Side-chain swaps in a nanobody against TDE_2303

The target was TDE_2303, a UPF0102 family protein from Treponema denticola. The site considered here comprised a helix, a short loop and the strand that follows, together with parts of a neighboring loop and helix.

Target sequence: MDSLGSKGESRIAEWLTDKDYLILEKNWRTRTGEIDIIALDKTEQTSSGGILVFIEVKTLLKTELSDLDLIINKKKQERIIKTAKHFLANNRKYNKMYIRFDVIVLRSNPFLEQPLEILHLKDAFGDCYD

Starting nanobody (VHH) sequence: QVQLVESGGGLVQAGGSLRLSCAASGRTSSVKAMAWFRRAPGKEREFVAAINWRSGATYYTDSVKGRFTISRDHAKNTVSLQMNSLRPEDTAVYYCAAAVYAAKTGDAYLSWGQGTRVTVSA

All structures and binding effects described here were computed, and it would take experiments to confirm them. Residues are numbered sequentially along each chain, not by an antibody scheme. Each candidate was made from, and compared with, the best design so far, called the reference. The swaps fell in the binder's recognition loops, CDR1, CDR2 and CDR3. The starting design was the first reference, and it could not be placed reliably on the target.

1. Tyr101Phe + Thr105Leu removed hydroxyl groups from two CDR3 residues whose contacts were unknown. With this pair, the binder was predicted to bind the target less readily. Its placement remained uncertain, so no contact explained the decline, and neither swap was kept.

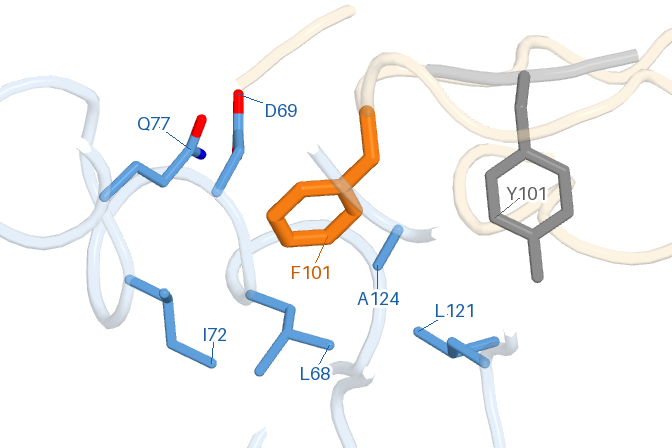
Tyr101Phe is shown with the old binder laid onto the new pose, the old side chain gray, the new one orange, and target residues including Leu68, Asp69 and Ile72 blue. Here and below, any dashes link polar atoms that lie close in one sampled model; the text counts only contacts that most of the models share.

2. Asn52Lys + Ala102Leu put a positive charge in CDR2 and a larger hydrophobic group in CDR3, again at positions with no established partners. As a result, predicted affinity was lost, and the pair was dropped. No dependable complex emerged, and the two effects could not be separated.

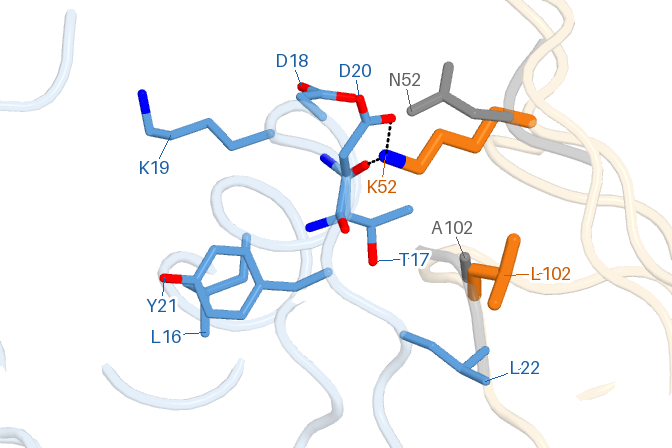
Asn52Lys + Ala102Leu is shown with target residues Leu16 through Leu22.

3. Tyr101Phe was evaluated alone, with the surroundings of this CDR3 tyrosine still undefined, and the computed call was unfavorable. The binding geometry stayed unresolved. The hydroxyl seemed to matter for reasons that were not apparent, and tyrosine remained.

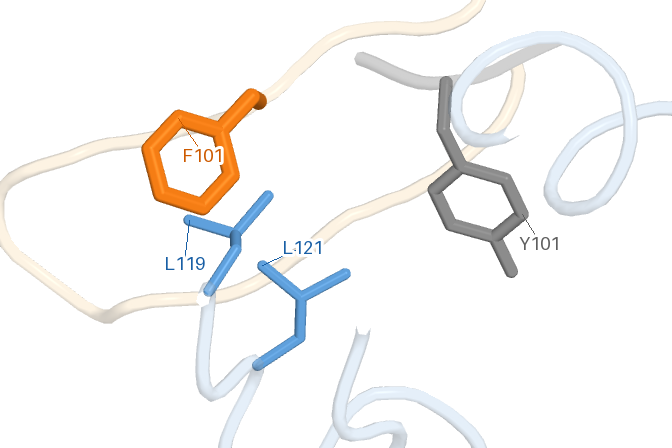
Tyr101Phe appears with target Leu119 and Leu121, the old binder overlaid on the new pose.

4. Tyr59Met exchanged a CDR2 aromatic ring, with no known contacts, for a flexible sulfur-containing chain. The binder was now expected to bind less readily, so the starting design remained the reference. Without a trustworthy placement, the cause was unclear.

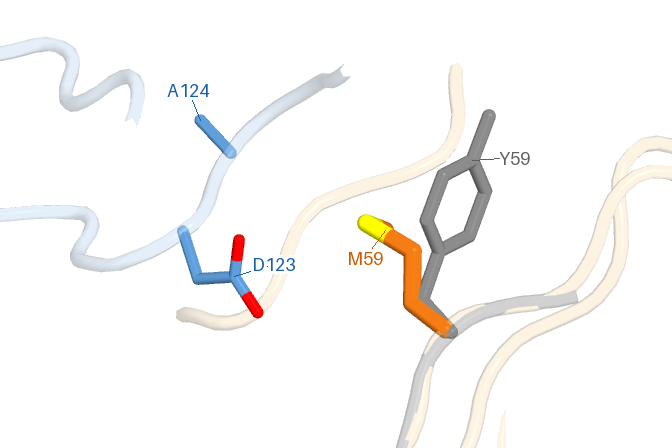
Tyr59Met appears with target Asp123 and Ala124, the old binder overlaid on the new pose.

5. Lys32Arg replaced a CDR1 lysine of undetermined contacts with another positive residue. Predicted affinity was gained, and this candidate became the reference. The binder now had a defined position, with Arg32 lying against Glu14, Thr17 and Asp18 of the target helix and forming salt bridges to Glu14 and Asp18. Since lysine carries the same charge, the advantage probably came from arginine's broad guanidinium group, which can span neighboring carboxylates.

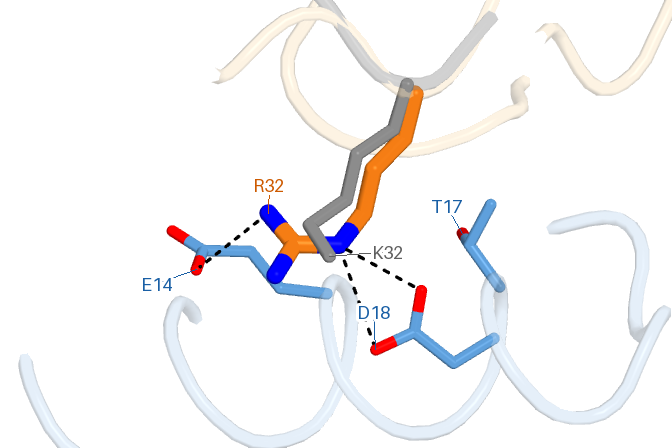
Lys32Arg is shown with target Glu14, Thr17 and Asp18.

6. Ser55Thr + Thr58Val altered CDR2, where Ser55 hydrogen-bonded to target Asp20 and Thr58 just grazed target Lys42. The computed call was strongly unfavorable, and the pair was discarded. The binder no longer had a reliable position. Threonine's extra methyl group may have disturbed the bond to Asp20, although neither swap was tested alone.

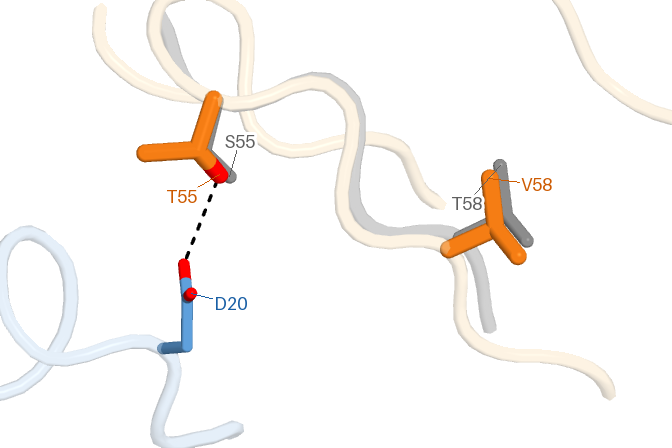
Ser55Thr + Thr58Val is shown with target Asp20.

7. Ala102Asp changed a CDR3 residue whose backbone hydrogen-bonded to target Thr17 and to the backbone of target Ile23. The binder was now predicted to bind far less readily, and alanine stayed. No credible complex was obtained. Those bonds held position 102 close to the target, probably leaving little room for a larger side chain or for the water a carboxylate needs.

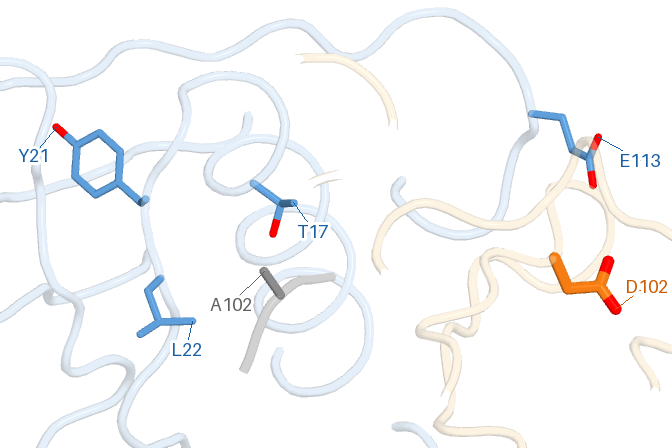
Ala102Asp is overlaid on the earlier pose, with target Thr17, Tyr21, Leu22 and Glu113.

8. Thr58Glu + Ala102Ser changed the CDR2 threonine at the fringe of target Lys42 and the CDR3 alanine bonded to target Thr17 and Ile23. As a result, much of the predicted affinity was lost, and the reference stood. The placement became uncertain. Even serine may have been too large or polar for position 102, but the new glutamate could equally have been responsible.

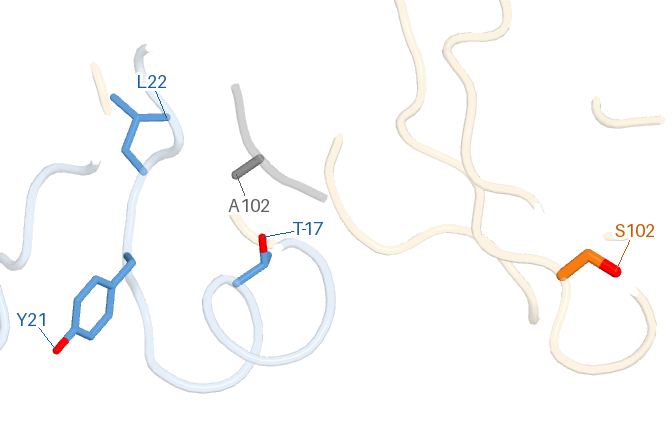
Ala102Ser is overlaid on the earlier pose, with target Thr17, Tyr21 and Leu22.

9. Ala102Asp + Lys104Glu put two acids in CDR3. Like Ala102, binder Lys104 paired with the backbone of target Ile23; it also rested on target Leu22 and Leu24, near the like charge of target Lys93. The computed call was strongly unfavorable, and both swaps were rejected. The complex was again poorly defined. Ala102Asp had done similar damage alone, so the result showed only that reversing the charge at 104 did not rescue it.

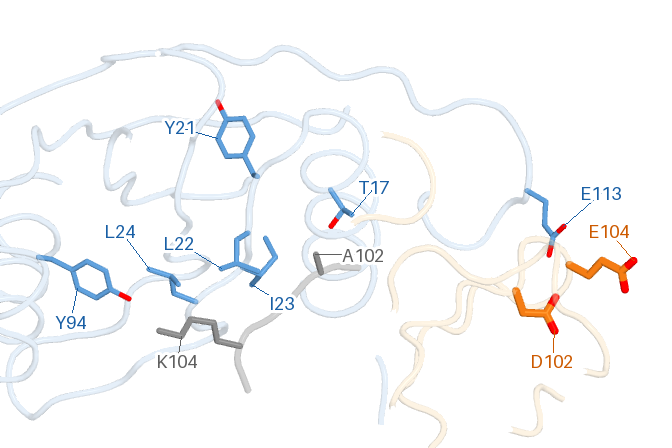
Ala102Asp + Lys104Glu is overlaid on the earlier pose, with target residues including Thr17, Ile23, Leu24 and Tyr94.

10. Arg32Thr put a short, neutral side chain in place of the CDR1 arginine that touched target Thr17 and bridged Glu14 and Asp18. The binder was now expected to bind far less readily, and arginine was retained. No clear binding position remained. Threonine has neither the reach nor the charge for those salt bridges, which supported reading Arg32 as an anchor.

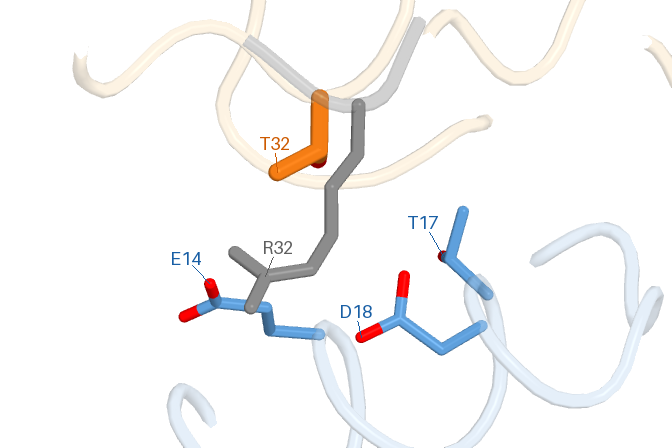
Arg32Thr is shown with target Glu14, Thr17 and Asp18.

11. Ala103Lys placed a long, charged chain at a CDR3 position that sat against target Ile23. Predicted affinity fell sharply, and the swap was dropped. The new contacts could not be assigned, but lysine plausibly fitted poorly beside a hydrophobic residue and between binder residues bonded to the target strand.

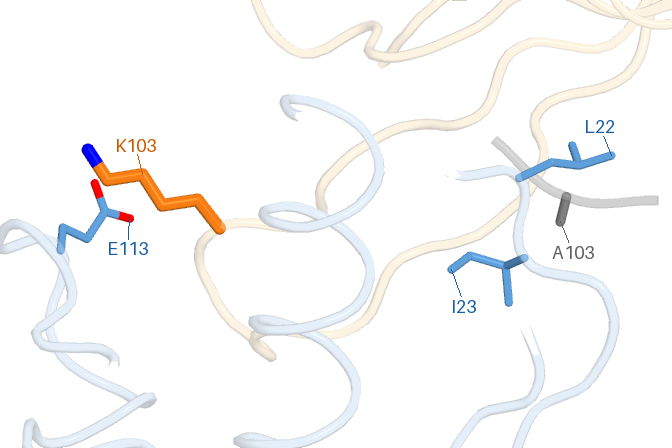
Ala103Lys is overlaid on the earlier pose, with target Leu22, Ile23 and Glu113.

12. Tyr59Phe removed the hydroxyl from a CDR2 tyrosine that hydrogen-bonded to the backbone of target Asp20 and leaned on Leu22 and Lys42. The computed call was unfavorable, leaving the reference unchanged. Phe59 touched target Tyr21, Leu22 and Lys42, but the hydrogen bond was gone, and binder Arg32 lost its packing against target Thr17 and Asp18. The bare ring apparently offered too little in return.

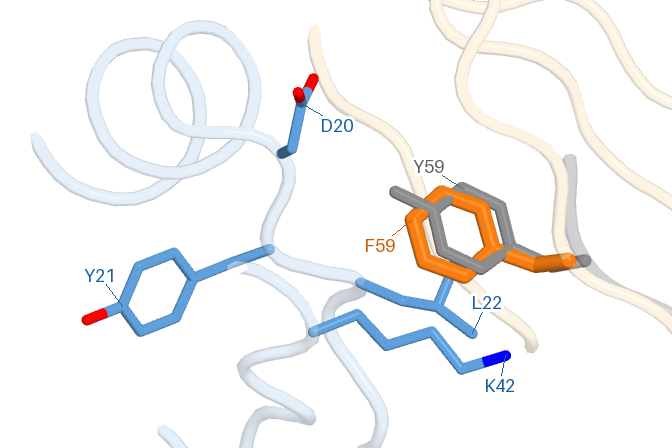
Tyr59Phe is shown with target Asp20, Tyr21, Leu22 and Lys42.

13. Ser55Asp replaced the CDR2 serine that hydrogen-bonded to target Asp20. The binder was now predicted to bind far less readily, so serine stayed. The candidate could not be positioned with confidence. A hydrogen-bond donor had become a carboxylate facing another carboxylate, making repulsion the likely cause.

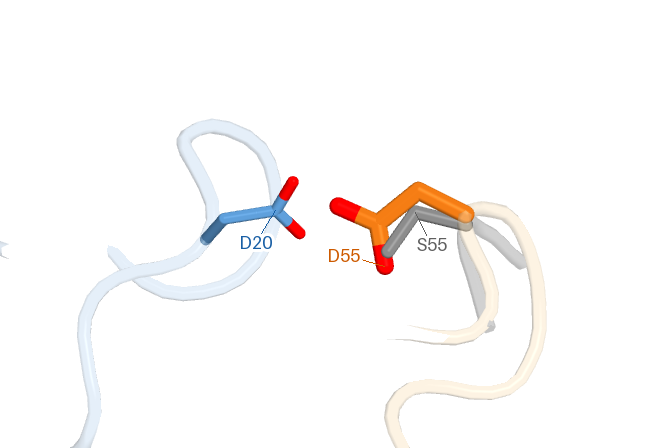
Ser55Asp is overlaid on the earlier pose, with target Asp20.

14. Tyr59Trp enlarged the CDR2 residue that bonded to the backbone of target Asp20 and contacted Leu22 and Lys42. As a result, a great deal of predicted affinity was gained, and this candidate became the reference. Trp59 lay across target Asp20, Tyr21, Leu22 and Lys42. Its broad indole probably covered the loop well enough to outweigh the lost hydrogen bond, a surface that neither phenylalanine nor methionine could supply.

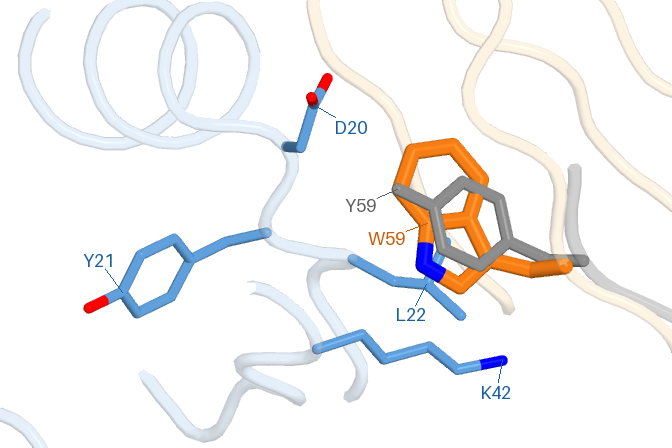
Tyr59Trp is shown with target Asp20, Tyr21, Leu22 and Lys42.

15. Ala57Tyr + Val100Gly enlarged a CDR2 residue touching target Asp20 and removed a CDR3 side chain touching target Glu14. The computed call was favorable, and both swaps entered the reference. Tyr57 kept the Asp20 contact, reached target Thr43 and hydrogen-bonded to the backbone of target Lys42. Gly100 only brushed Glu14, and binder Trp59 no longer rested on Lys42. The tyrosine's reach offered a plausible explanation, but glycine's flexibility might also have helped, and neither swap was isolated.

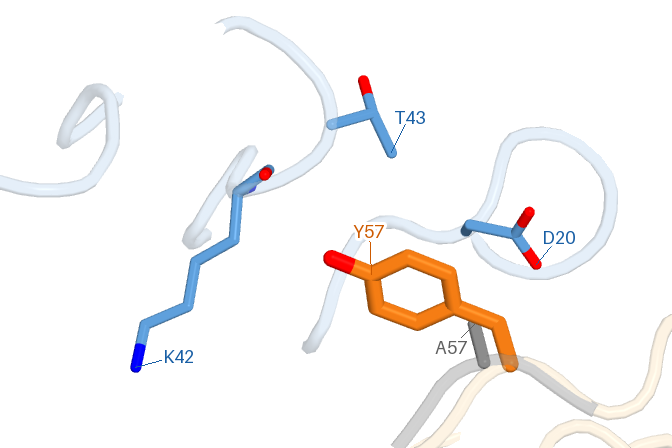
Ala57Tyr is shown with target Asp20, Lys42 and Thr43.

16. Thr105Pro changed a CDR3 residue in only glancing contact with target Leu24 and Glu25. The binder was now expected to bind far less readily, and threonine was kept. Its position on the target became uncertain, which such light contacts hardly explained. Proline restricts the backbone and lacks an amide hydrogen, so it may have distorted the adjacent pairing with the target strand.

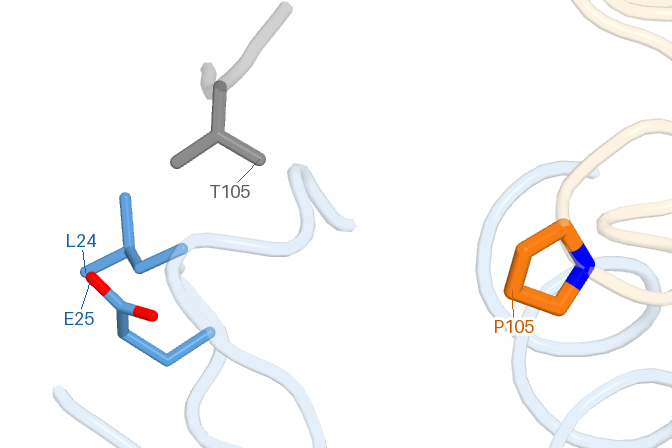
Thr105Pro is overlaid on the earlier pose, with target Leu24 and Glu25.

17. Trp59Tyr + Lys104Glu changed the CDR2 ring covering target Asp20, Tyr21 and Leu22, and the CDR3 lysine that bonded to target Ile23 and touched Leu24 near Lys93. Much of the predicted affinity was lost, and the pair was set aside. The binder adopted a different pose, in which Tyr59 touched target Lys122 and Glu104 formed a salt bridge with it. Candidate 14 suggested that losing tryptophan contributed, while the glutamate's share remained unknown.

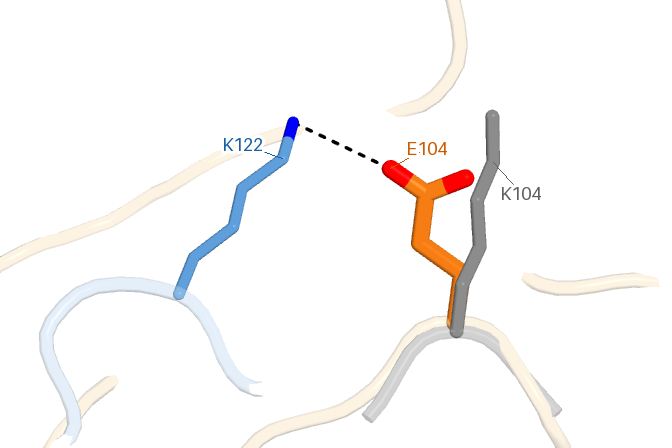
Lys104Glu appears with target Lys122, the old binder overlaid on the new pose.

18. Tyr101Phe was evaluated in the current reference, where this CDR3 ring nestled against target Ala13, Glu14, Ile23 and Lys26. The computed call was strongly unfavorable, and tyrosine stayed. Phe101 kept the same partners, although binder Ala102 lost its packing against target Thr17. The direction agreed with candidate 3, but the contacts did little to explain so large a loss.

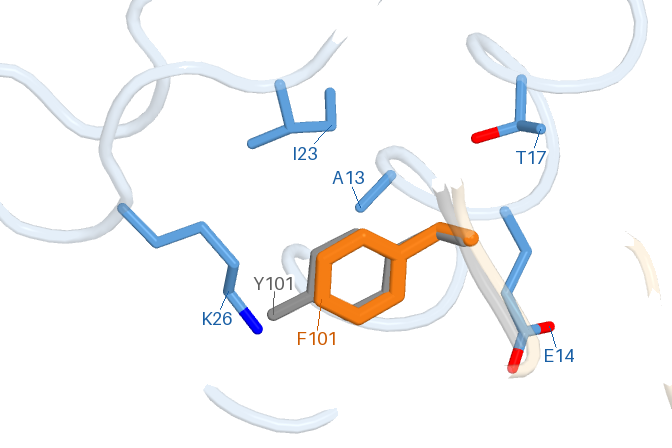
Tyr101Phe is shown with target Ala13, Glu14, Thr17, Ile23 and Lys26.

Candidate 15 ranked best overall, carrying Lys32Arg + Ala57Tyr + Tyr59Trp + Val100Gly. It was predicted to bind far better than the starting design, through a confidently modelled interface.

Final nanobody sequence: QVQLVESGGGLVQAGGSLRLSCAASGRTSSVRAMAWFRRAPGKEREFVAAINWRSGYTWYTDSVKGRFTISRDHAKNTVSLQMNSLRPEDTAVYYCAAAGYAAKTGDAYLSWGQGTRVTVSA

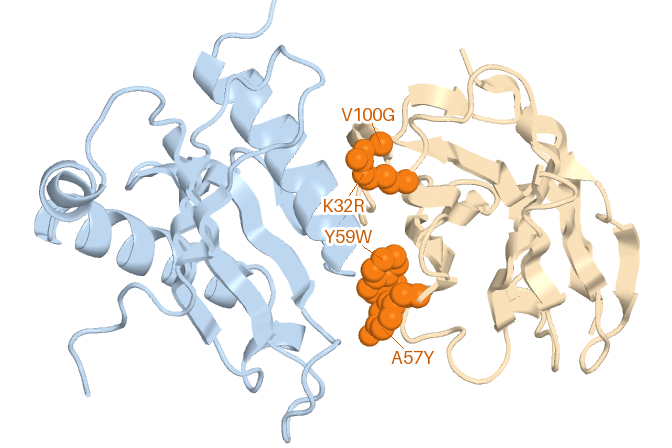
The whole final complex is shown with the target pale blue, the binder pale orange, and side chains that differ from the start as orange spheres.

The predictions favored a binder that engaged the target's helix, loop and strand together. At the acidic helix, they favored arginine over lysine or threonine at binder position 32, where it bridged target Glu14 and Asp18. Binder Arg54 also formed a salt bridge with Asp18.

Around target Asp20, the favored design offered neutral hydrogen-bond donors at binder Asn52 and Ser55, and a large aromatic surface at 59, where tryptophan outranked tyrosine and tyrosine outranked phenylalanine and methionine. Binder Tyr57, reaching target Lys42 and Thr43, was favored in combination with Gly100. Along the strand, the predictions favored tyrosine at binder position 101 and small alanines at 102 and 103, with the backbones of 102 and 104 bonded to target Ile23.

The swaps to avoid, by these predictions, were an acid at binder position 55 or 102, lysine at 103, proline at 105, and removal of the hydroxyl at 101. Glutamate at 104 appeared only in disfavored pairs, so the nearby positive charge of target Lys93 was not sufficient grounds for preferring an acid there.